# A helical minibinder on the sheet of an HPF/RaiA protein

The surface covered by the binder was a patch of β-strands and adjoining loops on the HPF/RaiA family ribosome-associated protein of Thalassotalea euphylliae. Two helices of the 68-residue minibinder lay against it. All structures and binding effects described here came from computation rather than experiment.

Target sequence: MKCFIHANNVQLTRGFRAQIANRIKSALCRVEAKVKFVVVSFQDINGLRGGKDKQCKLKIVVDGVSNVQIVDAQSTPQAAFGLALGRSKRALTERIKKPMRHYKKARSKVREDMTELTAEPA

Starting binder: HNAHKEMALKFIRRLIRIVNRQIEIGYDFLEYLVKRGEKDTKELERIIESLQDINEFLNDLKSKVKSQ

Predicted complex (target, then binder):
């Protein structure tokens, strides 16, 4: 499974960078055959919500279904990644369980559901 | 000389925005190719990696200029 890491104005620790691919492989192992590649992007968004200014965008490019794209912002890159990864796993699992019926609808619904699950306003 | 510093920072920040936008476009194009069944995407991946190296360089340069 190919994983690409992109950091824009966010410092990622050496240890955390090393963990990202392993955590993605572990979280997505049951659906790995469907995954073409993953892009993990980090950005500092200068948030006004008490320092939740580290954004992680996780894009999972998937064969046969619409992509999963989850965005989460927290006070650390590690927290943002962890929450985005969990939301992405659930979103992808649900999309595969409902195959081929509503690619665009399923993707849009999944994003809304994951936002509510995290209880973090944008 | 402060005016020159601010001009340099403005230029560097603009370059960073352009490069990050091109990285995003690169991954969108990679998705397009892969979903069409293209199996040889290594040259595009190398281009994207080069853009990420440039982004790192520009951020380091920005930090150095700001600290002057």
């Amino acid at each position: 499974m190919k994983c690409f890491i992109h950091a824009n104005n966010v410092q990622l620790t050496r240890g955390f960078r090393a963990q990202i691919a392993n955590r993605i492989k572990s979280a997505l192992c049951r659906v790995e055959a469907k995954v073409k590649f993953v892009v993990v992007s980090f950005q500092d968004i200068n948030g006004l919500r008490g320092g939740k200014d580290k954004q992680c965008k996780l894009k999972i490019v998937v064969d046969g279904v619409s992509n999963v794209q989850i965005v989460d912002a927290q006070s650390t890159p590690q927290a943002a990644f962890g929450l985005a990864l969990g939301r992405s796993k659930r979103a992808l699992t649900e999309r595969i369980k409902k195959p081929m019926r509503h690619y665009k609808k399923a993707r849009s619904k999944v994003r809304e559901d994951m936002t509510e699950l995290t209880a973090e306003p944008a | 000389h402060n005016a020159h510093k601010e001009m340099a920072l403005k230029f560097i920040r603009r370059l960073i925005r352009i490069v990050n936008r091109q990285i995003e476009i690169g991954y969108d194009f990679l998705e397009y190719l892969v979903k069409r069944g293209e199996k040889d995407t290594k040259e595009l991946e190398r281009i994207i990696e080069s853009l990420q190296d440039i982004n790192e360089f520009l951020n380091d340069l920005k930090s150095k200029v700001k600290s002057q």

Each design carried one or two binder mutations and was compared with the reference, the best design up to that point.

## The first helix over the strands

Ile16 to Trp, together with Ile23 to Pro, was predicted to impair binding severely. Ile16 had made no regular target contact, whereas Ile23 had rested on the target's His6. The mutant could not be placed reliably. Proline may have disrupted the helix, but the two effects could not be separated.

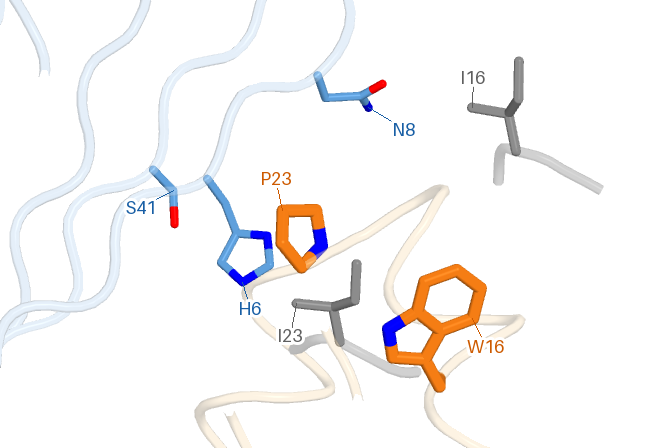
Ile16 to Trp and Ile23 to Pro near target His6, Asn8 and Ser41, with old side chains gray, new ones orange and target residues blue. Here and below, any dashes link polar atoms that lie close in one sampled model; the description keeps to bonds found in a majority of the models.

Tyr27 to Gln scored below the reference. Tyrosine had covered the target's Phe4 and Val39, while glutamine reached only Val39. Although new contacts appeared elsewhere, a polar amide was probably a poor partner for this hydrophobic pair.

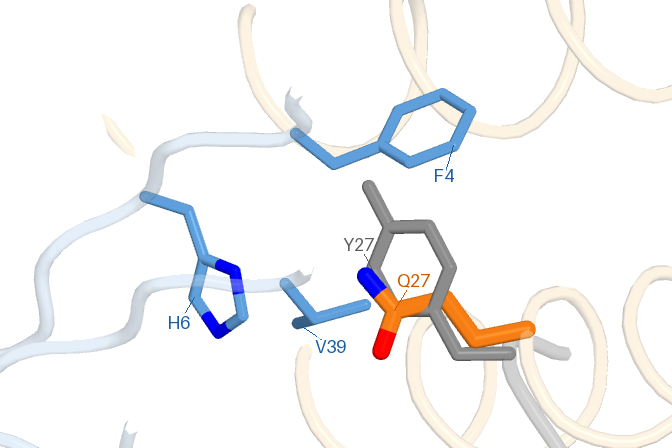
Tyr27 to Gln beside target Phe4, His6 and Val39.

Leu30 to Ala was predicted to be highly damaging. Leucine had lain against two target rings, Phe4 and Phe37, and without it the modelled arrangement became uncertain. A lone methyl group presumably could not fill the space.

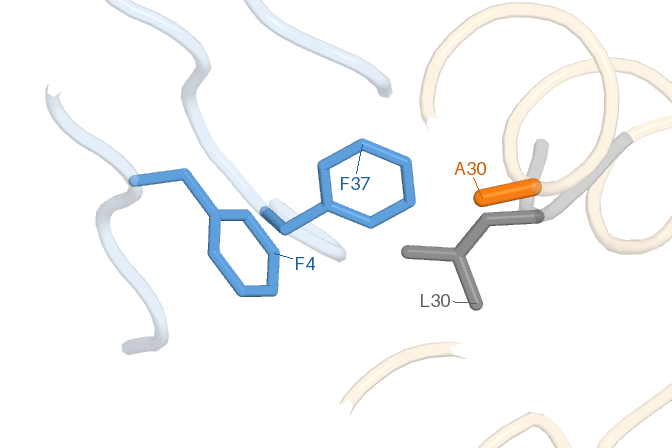
Leu30 to Ala with target Phe4 and Phe37.

Leu30 to Gln also scored far below the reference. Glutamine still touched both target rings, suggesting that reach was insufficient and that the site needed a nonpolar side chain.

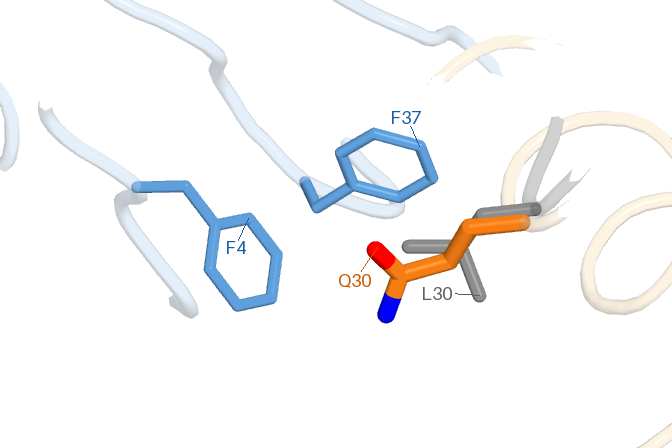
Leu30 to Gln with target Phe4 and Phe37.

## The polar margins

Asn59 to Gln, paired with Ser63 to Arg, was predicted to improve binding. Neither original residue on the second helix had engaged the target consistently. Gln59 now hydrogen-bonded to the target's Asn8, and Arg63 lay against its Gln11. The longer side chains apparently extended the interface, though their separate shares were unknown. This design became the reference.

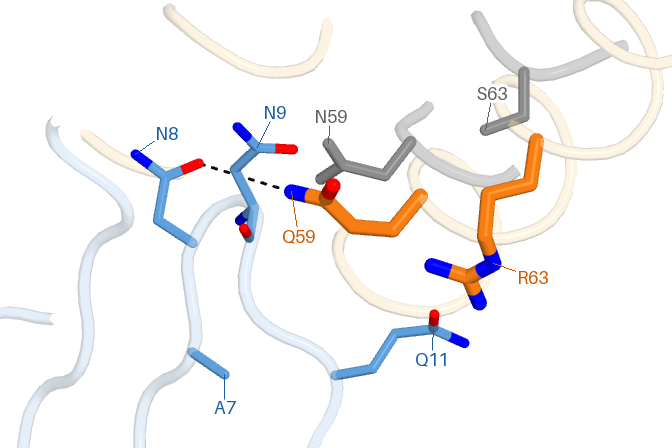
Asn59 to Gln and Ser63 to Arg near target Ala7, Asn8, Asn9 and Gln11.

Glu56 to Arg was predicted to be tolerated, scoring about level with the reference, and was not adopted. A salt bridge to the target's Arg17 disappeared without replacement, so that ion pair seemed to contribute little.

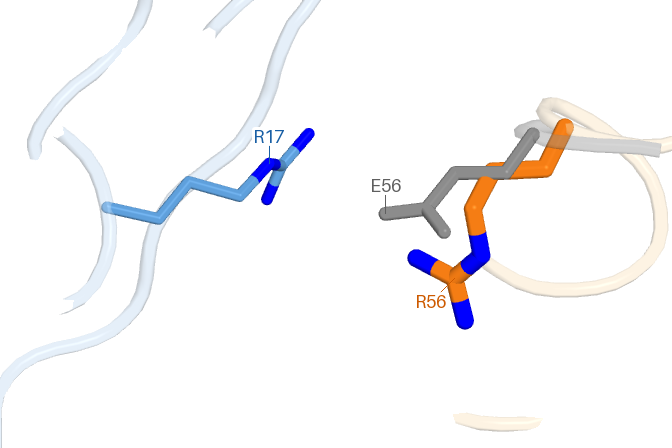
Glu56 to Arg with target Arg17.

Glu31 to Phe was predicted to impair binding greatly. Glutamate had formed a salt bridge with the target's Lys59, hydrogen-bonded to its Asn67 and touched its Phe37 and Val61. The mutant yielded no dependable model of the complex, plausibly because a phenyl ring could supply neither polar interaction.

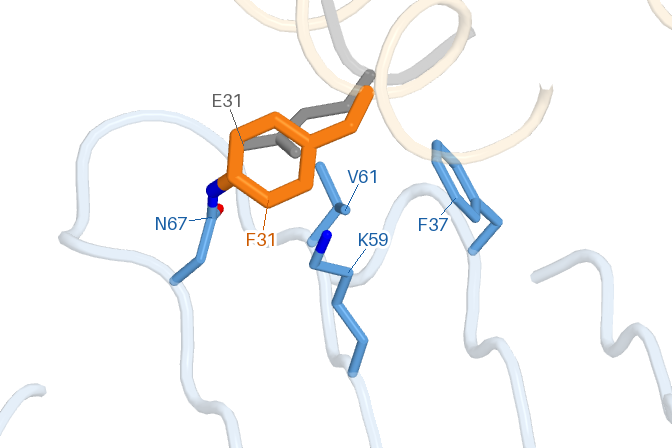
Glu31 to Phe among target Phe37, Lys59, Val61 and Asn67.

Asn55 to His left predicted binding essentially unchanged and was not retained. Asparagine had hydrogen-bonded to the backbone of target Ala7. Histidine instead bonded to target Asn8 and leaned on it and on His6, apparently an even exchange.

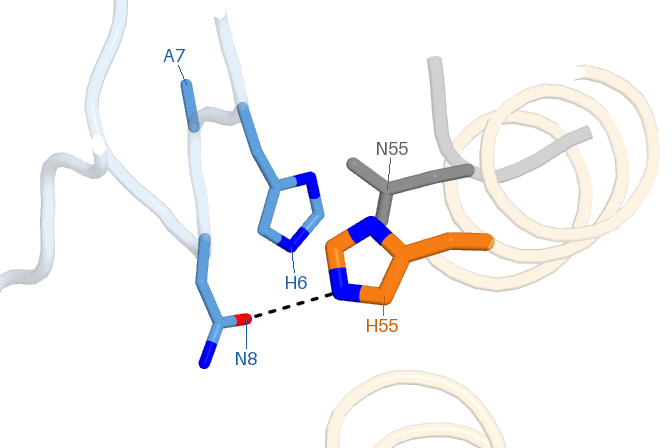
Asn55 to His beside target His6, Ala7 and Asn8.

## Around the target's Phe4 and Phe37

Glu45 to Arg was predicted to be damaging. Contact with target Phe4 survived, but a salt bridge to target Lys2 gave way to two neighboring positive charges, whose repulsion was the likely cost.

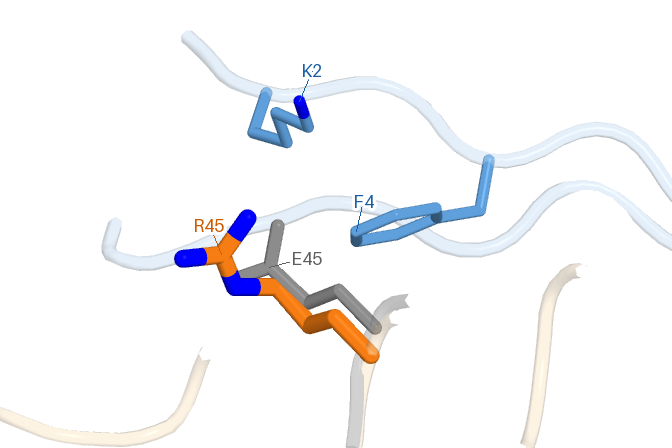
Glu45 to Arg with target Lys2 and Phe4.

Tyr27 to Leu scored above the reference and replaced it. Unlike glutamine, leucine kept both target partners, Phe4 and Val39. The binder's Ile48 and Glu49 also reached Phe4, and Glu49 paired with target Lys2, while the binder's Asn20 lost several contacts. A compact hydrophobic residue may have seated the helices better.

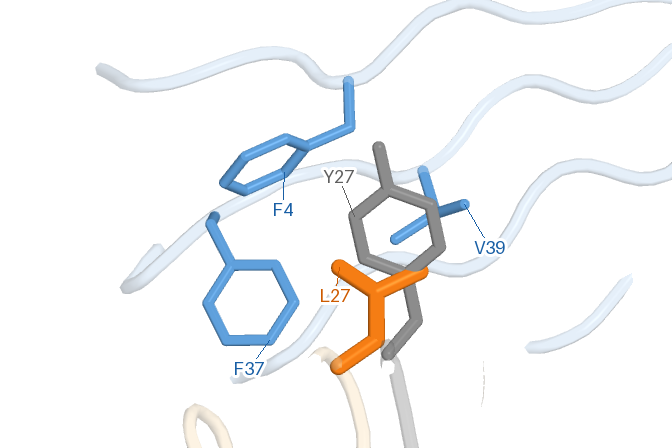
Tyr27 to Leu against target Phe4, Phe37 and Val39.

Glu45 to Ile was predicted to be tolerated, with no gain to carry forward. In this reference Glu45 only touched target Phe4, as did isoleucine. With the binder's Glu49 now serving target Lys2, the acid at position 45 appeared dispensable.

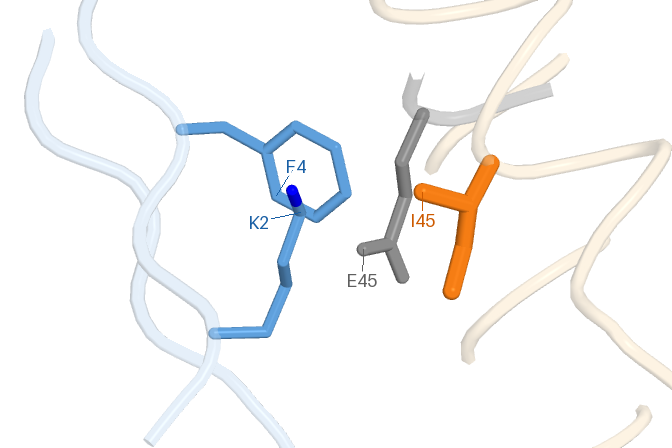
Glu45 to Ile near target Lys2 and Phe4.

Lys35 to His was predicted to impair binding. Lysine had hydrogen-bonded to the target's Asn67, whereas histidine merely grazed that residue and the target's Val61 and Val62. The shorter, stiffer side chain probably could not reproduce the bond.

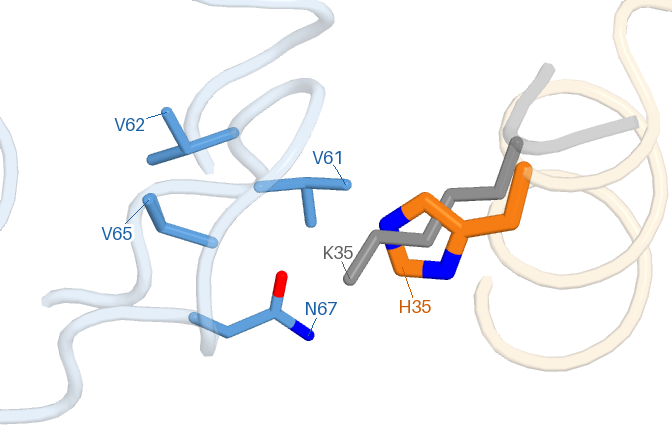
Lys35 to His near target Val61, Val62, Val65 and Asn67.

Glu45 to Tyr scored far below the reference. Tyrosine kept the contact with target Phe4 and added one with target Lys2, but the binder's Glu49 left Phe4 and its Gln52 stopped resting on target His6. The bulky ring may have displaced its neighbors, though the contacts did not fully explain so large a drop.

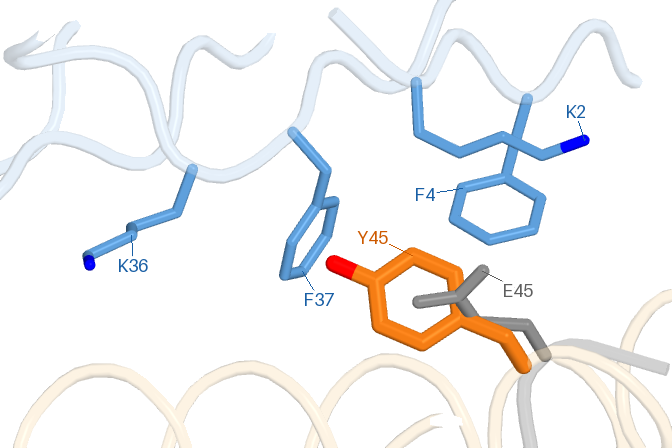
Glu45 to Tyr with target Lys2, Phe4, Lys36 and Phe37.

Ile48 to Phe was predicted to be very damaging. Both residues touched target Phe4, but the binder's Glu49 lost its hold on target Lys2 and Phe4, while the first helix gained contacts around target His6. The larger side chain may have tilted the binder.

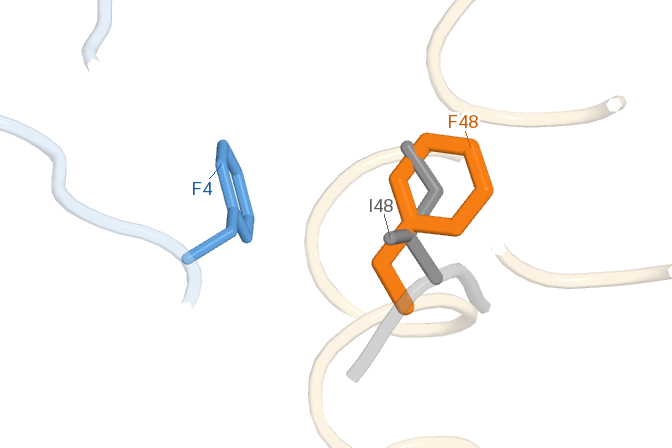
Ile48 to Phe against target Phe4.

## The second helix along the target's first strand

Gln59 to Pro was predicted to impair binding sharply. Glutamine had hydrogen-bonded to target Asn8 and the backbone of target Asn9. Proline made no lasting contact, and the binder's Lys62 also lost its bond to Asn9. Distortion of the helix probably compounded the loss.

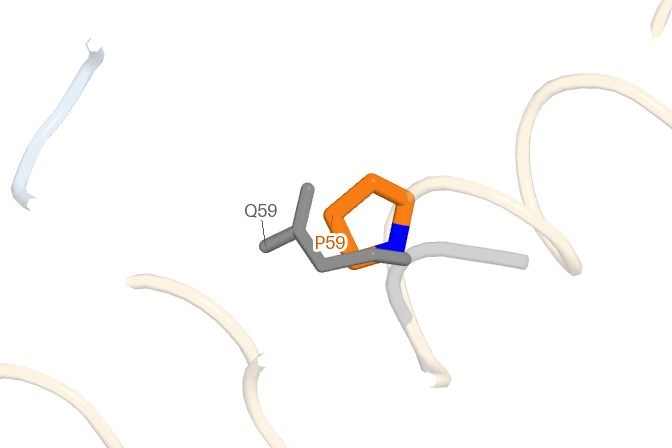
Gln59 to Pro, with the old binder laid onto the new pose and no target residue near enough to draw.

Glu45 to Gln scored about the same as the reference, which stayed in place. Contact with target Phe4 persisted, supporting the inference that this position no longer needed a negative charge.

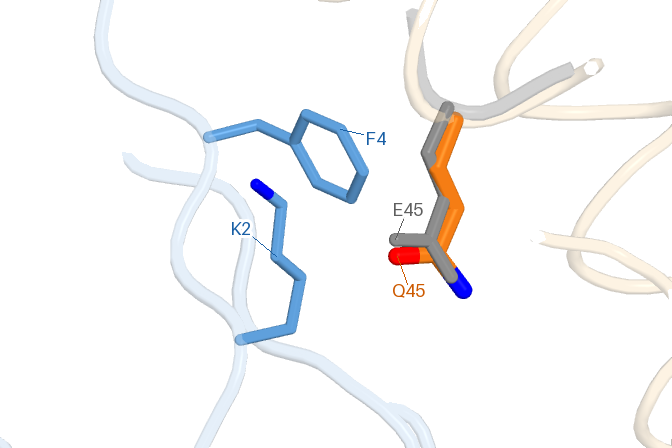
Glu45 to Gln near target Lys2 and Phe4.

Asn55 to Gly scored below the reference. Hydrogen bonds to the target's Ala7 backbone and Asn8 vanished, as did the bond from the binder's Gln59 to target Asn9. Unlike histidine, glycine offered no substitute, and it may also have loosened the helix.

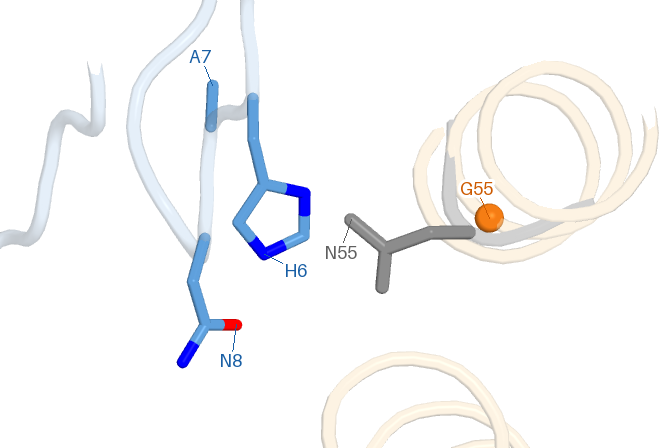
Asn55 to Gly beside target His6, Ala7 and Asn8.

Gln52 to Arg was predicted to be damaging. Glutamine had touched target Phe4 and His6 and hydrogen-bonded to the latter. Arginine kept Phe4 and bonded to the backbone of target Ile5, but gave up His6 and approached target Arg17. Repulsion there may have outweighed the new bond.

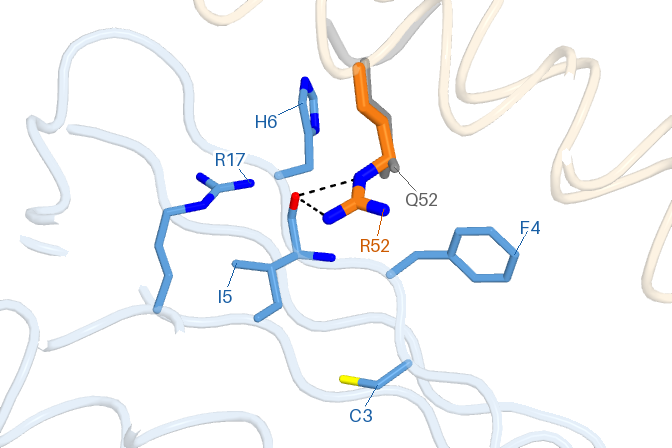
Gln52 to Arg among target Cys3, Phe4, Ile5, His6 and Arg17.

## The target's His6

Glu24 to Phe was predicted to be advantageous and became the reference. Glutamate had had no consistent partner, whereas phenylalanine settled against target His6. The binder's Gln52 no longer rested on that ring and bonded to the backbone of target Ile5. The added aromatic packing plausibly outweighed a few contacts lost elsewhere.

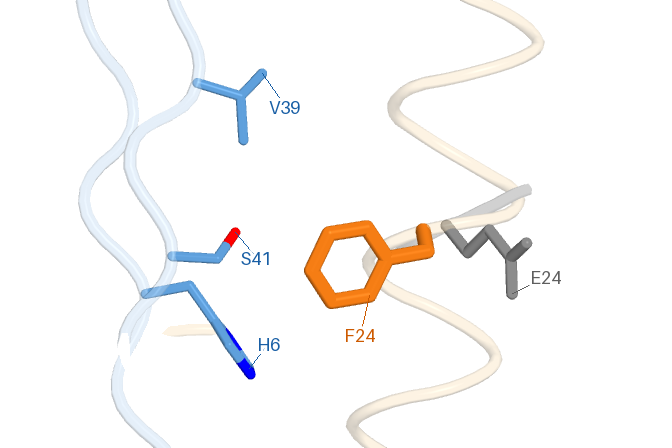
Glu24 to Phe near target His6, Val39 and Ser41.

## What the target asked of a binder

The best design combined Glu24 to Phe, Tyr27 to Leu, Asn59 to Gln and Ser63 to Arg. It scored far above the starting binder, with a confidently modelled interface.

Best binder: HNAHKEMALKFIRRLIRIVNRQIFIGLDFLEYLVKRGEKDTKELERIIESLQDINEFLQDLKRKVKSQ

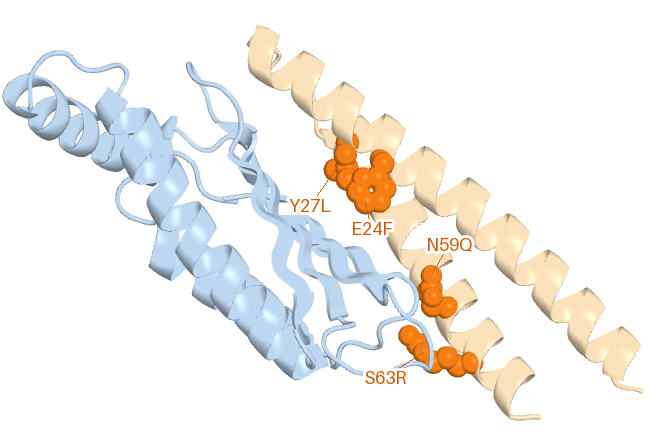
The whole final complex, with the target pale blue, the binder pale orange and side chains that differ from the start as orange spheres.

The predictions favored a hydrophobic center of moderate bulk, with the binder's Leu27, Leu30 and Ile48 around the target's Phe4, Phe37 and Val39, and an aromatic residue at binder position 24 against target His6.

Around that center they favored polar side chains with sufficient reach. On the first helix, Glu31 met the target's Lys59 and Asn67, and Lys35 also bonded to Asn67. On the second, Gln52, Asn or His at 55, and the jointly tested Gln59 and Arg63 followed the target from Ile5 to Gln11. Binder position 56 accepted either charge, and position 45 accepted Glu, Gln or Ile.

The predictions argued against glutamine at binder positions 27 and 30, alanine at 30, aromatic rings at 31, 35, 45 and 48, arginine at 45 or 52 near the target's positive charges, and glycine or proline within the contacting helices.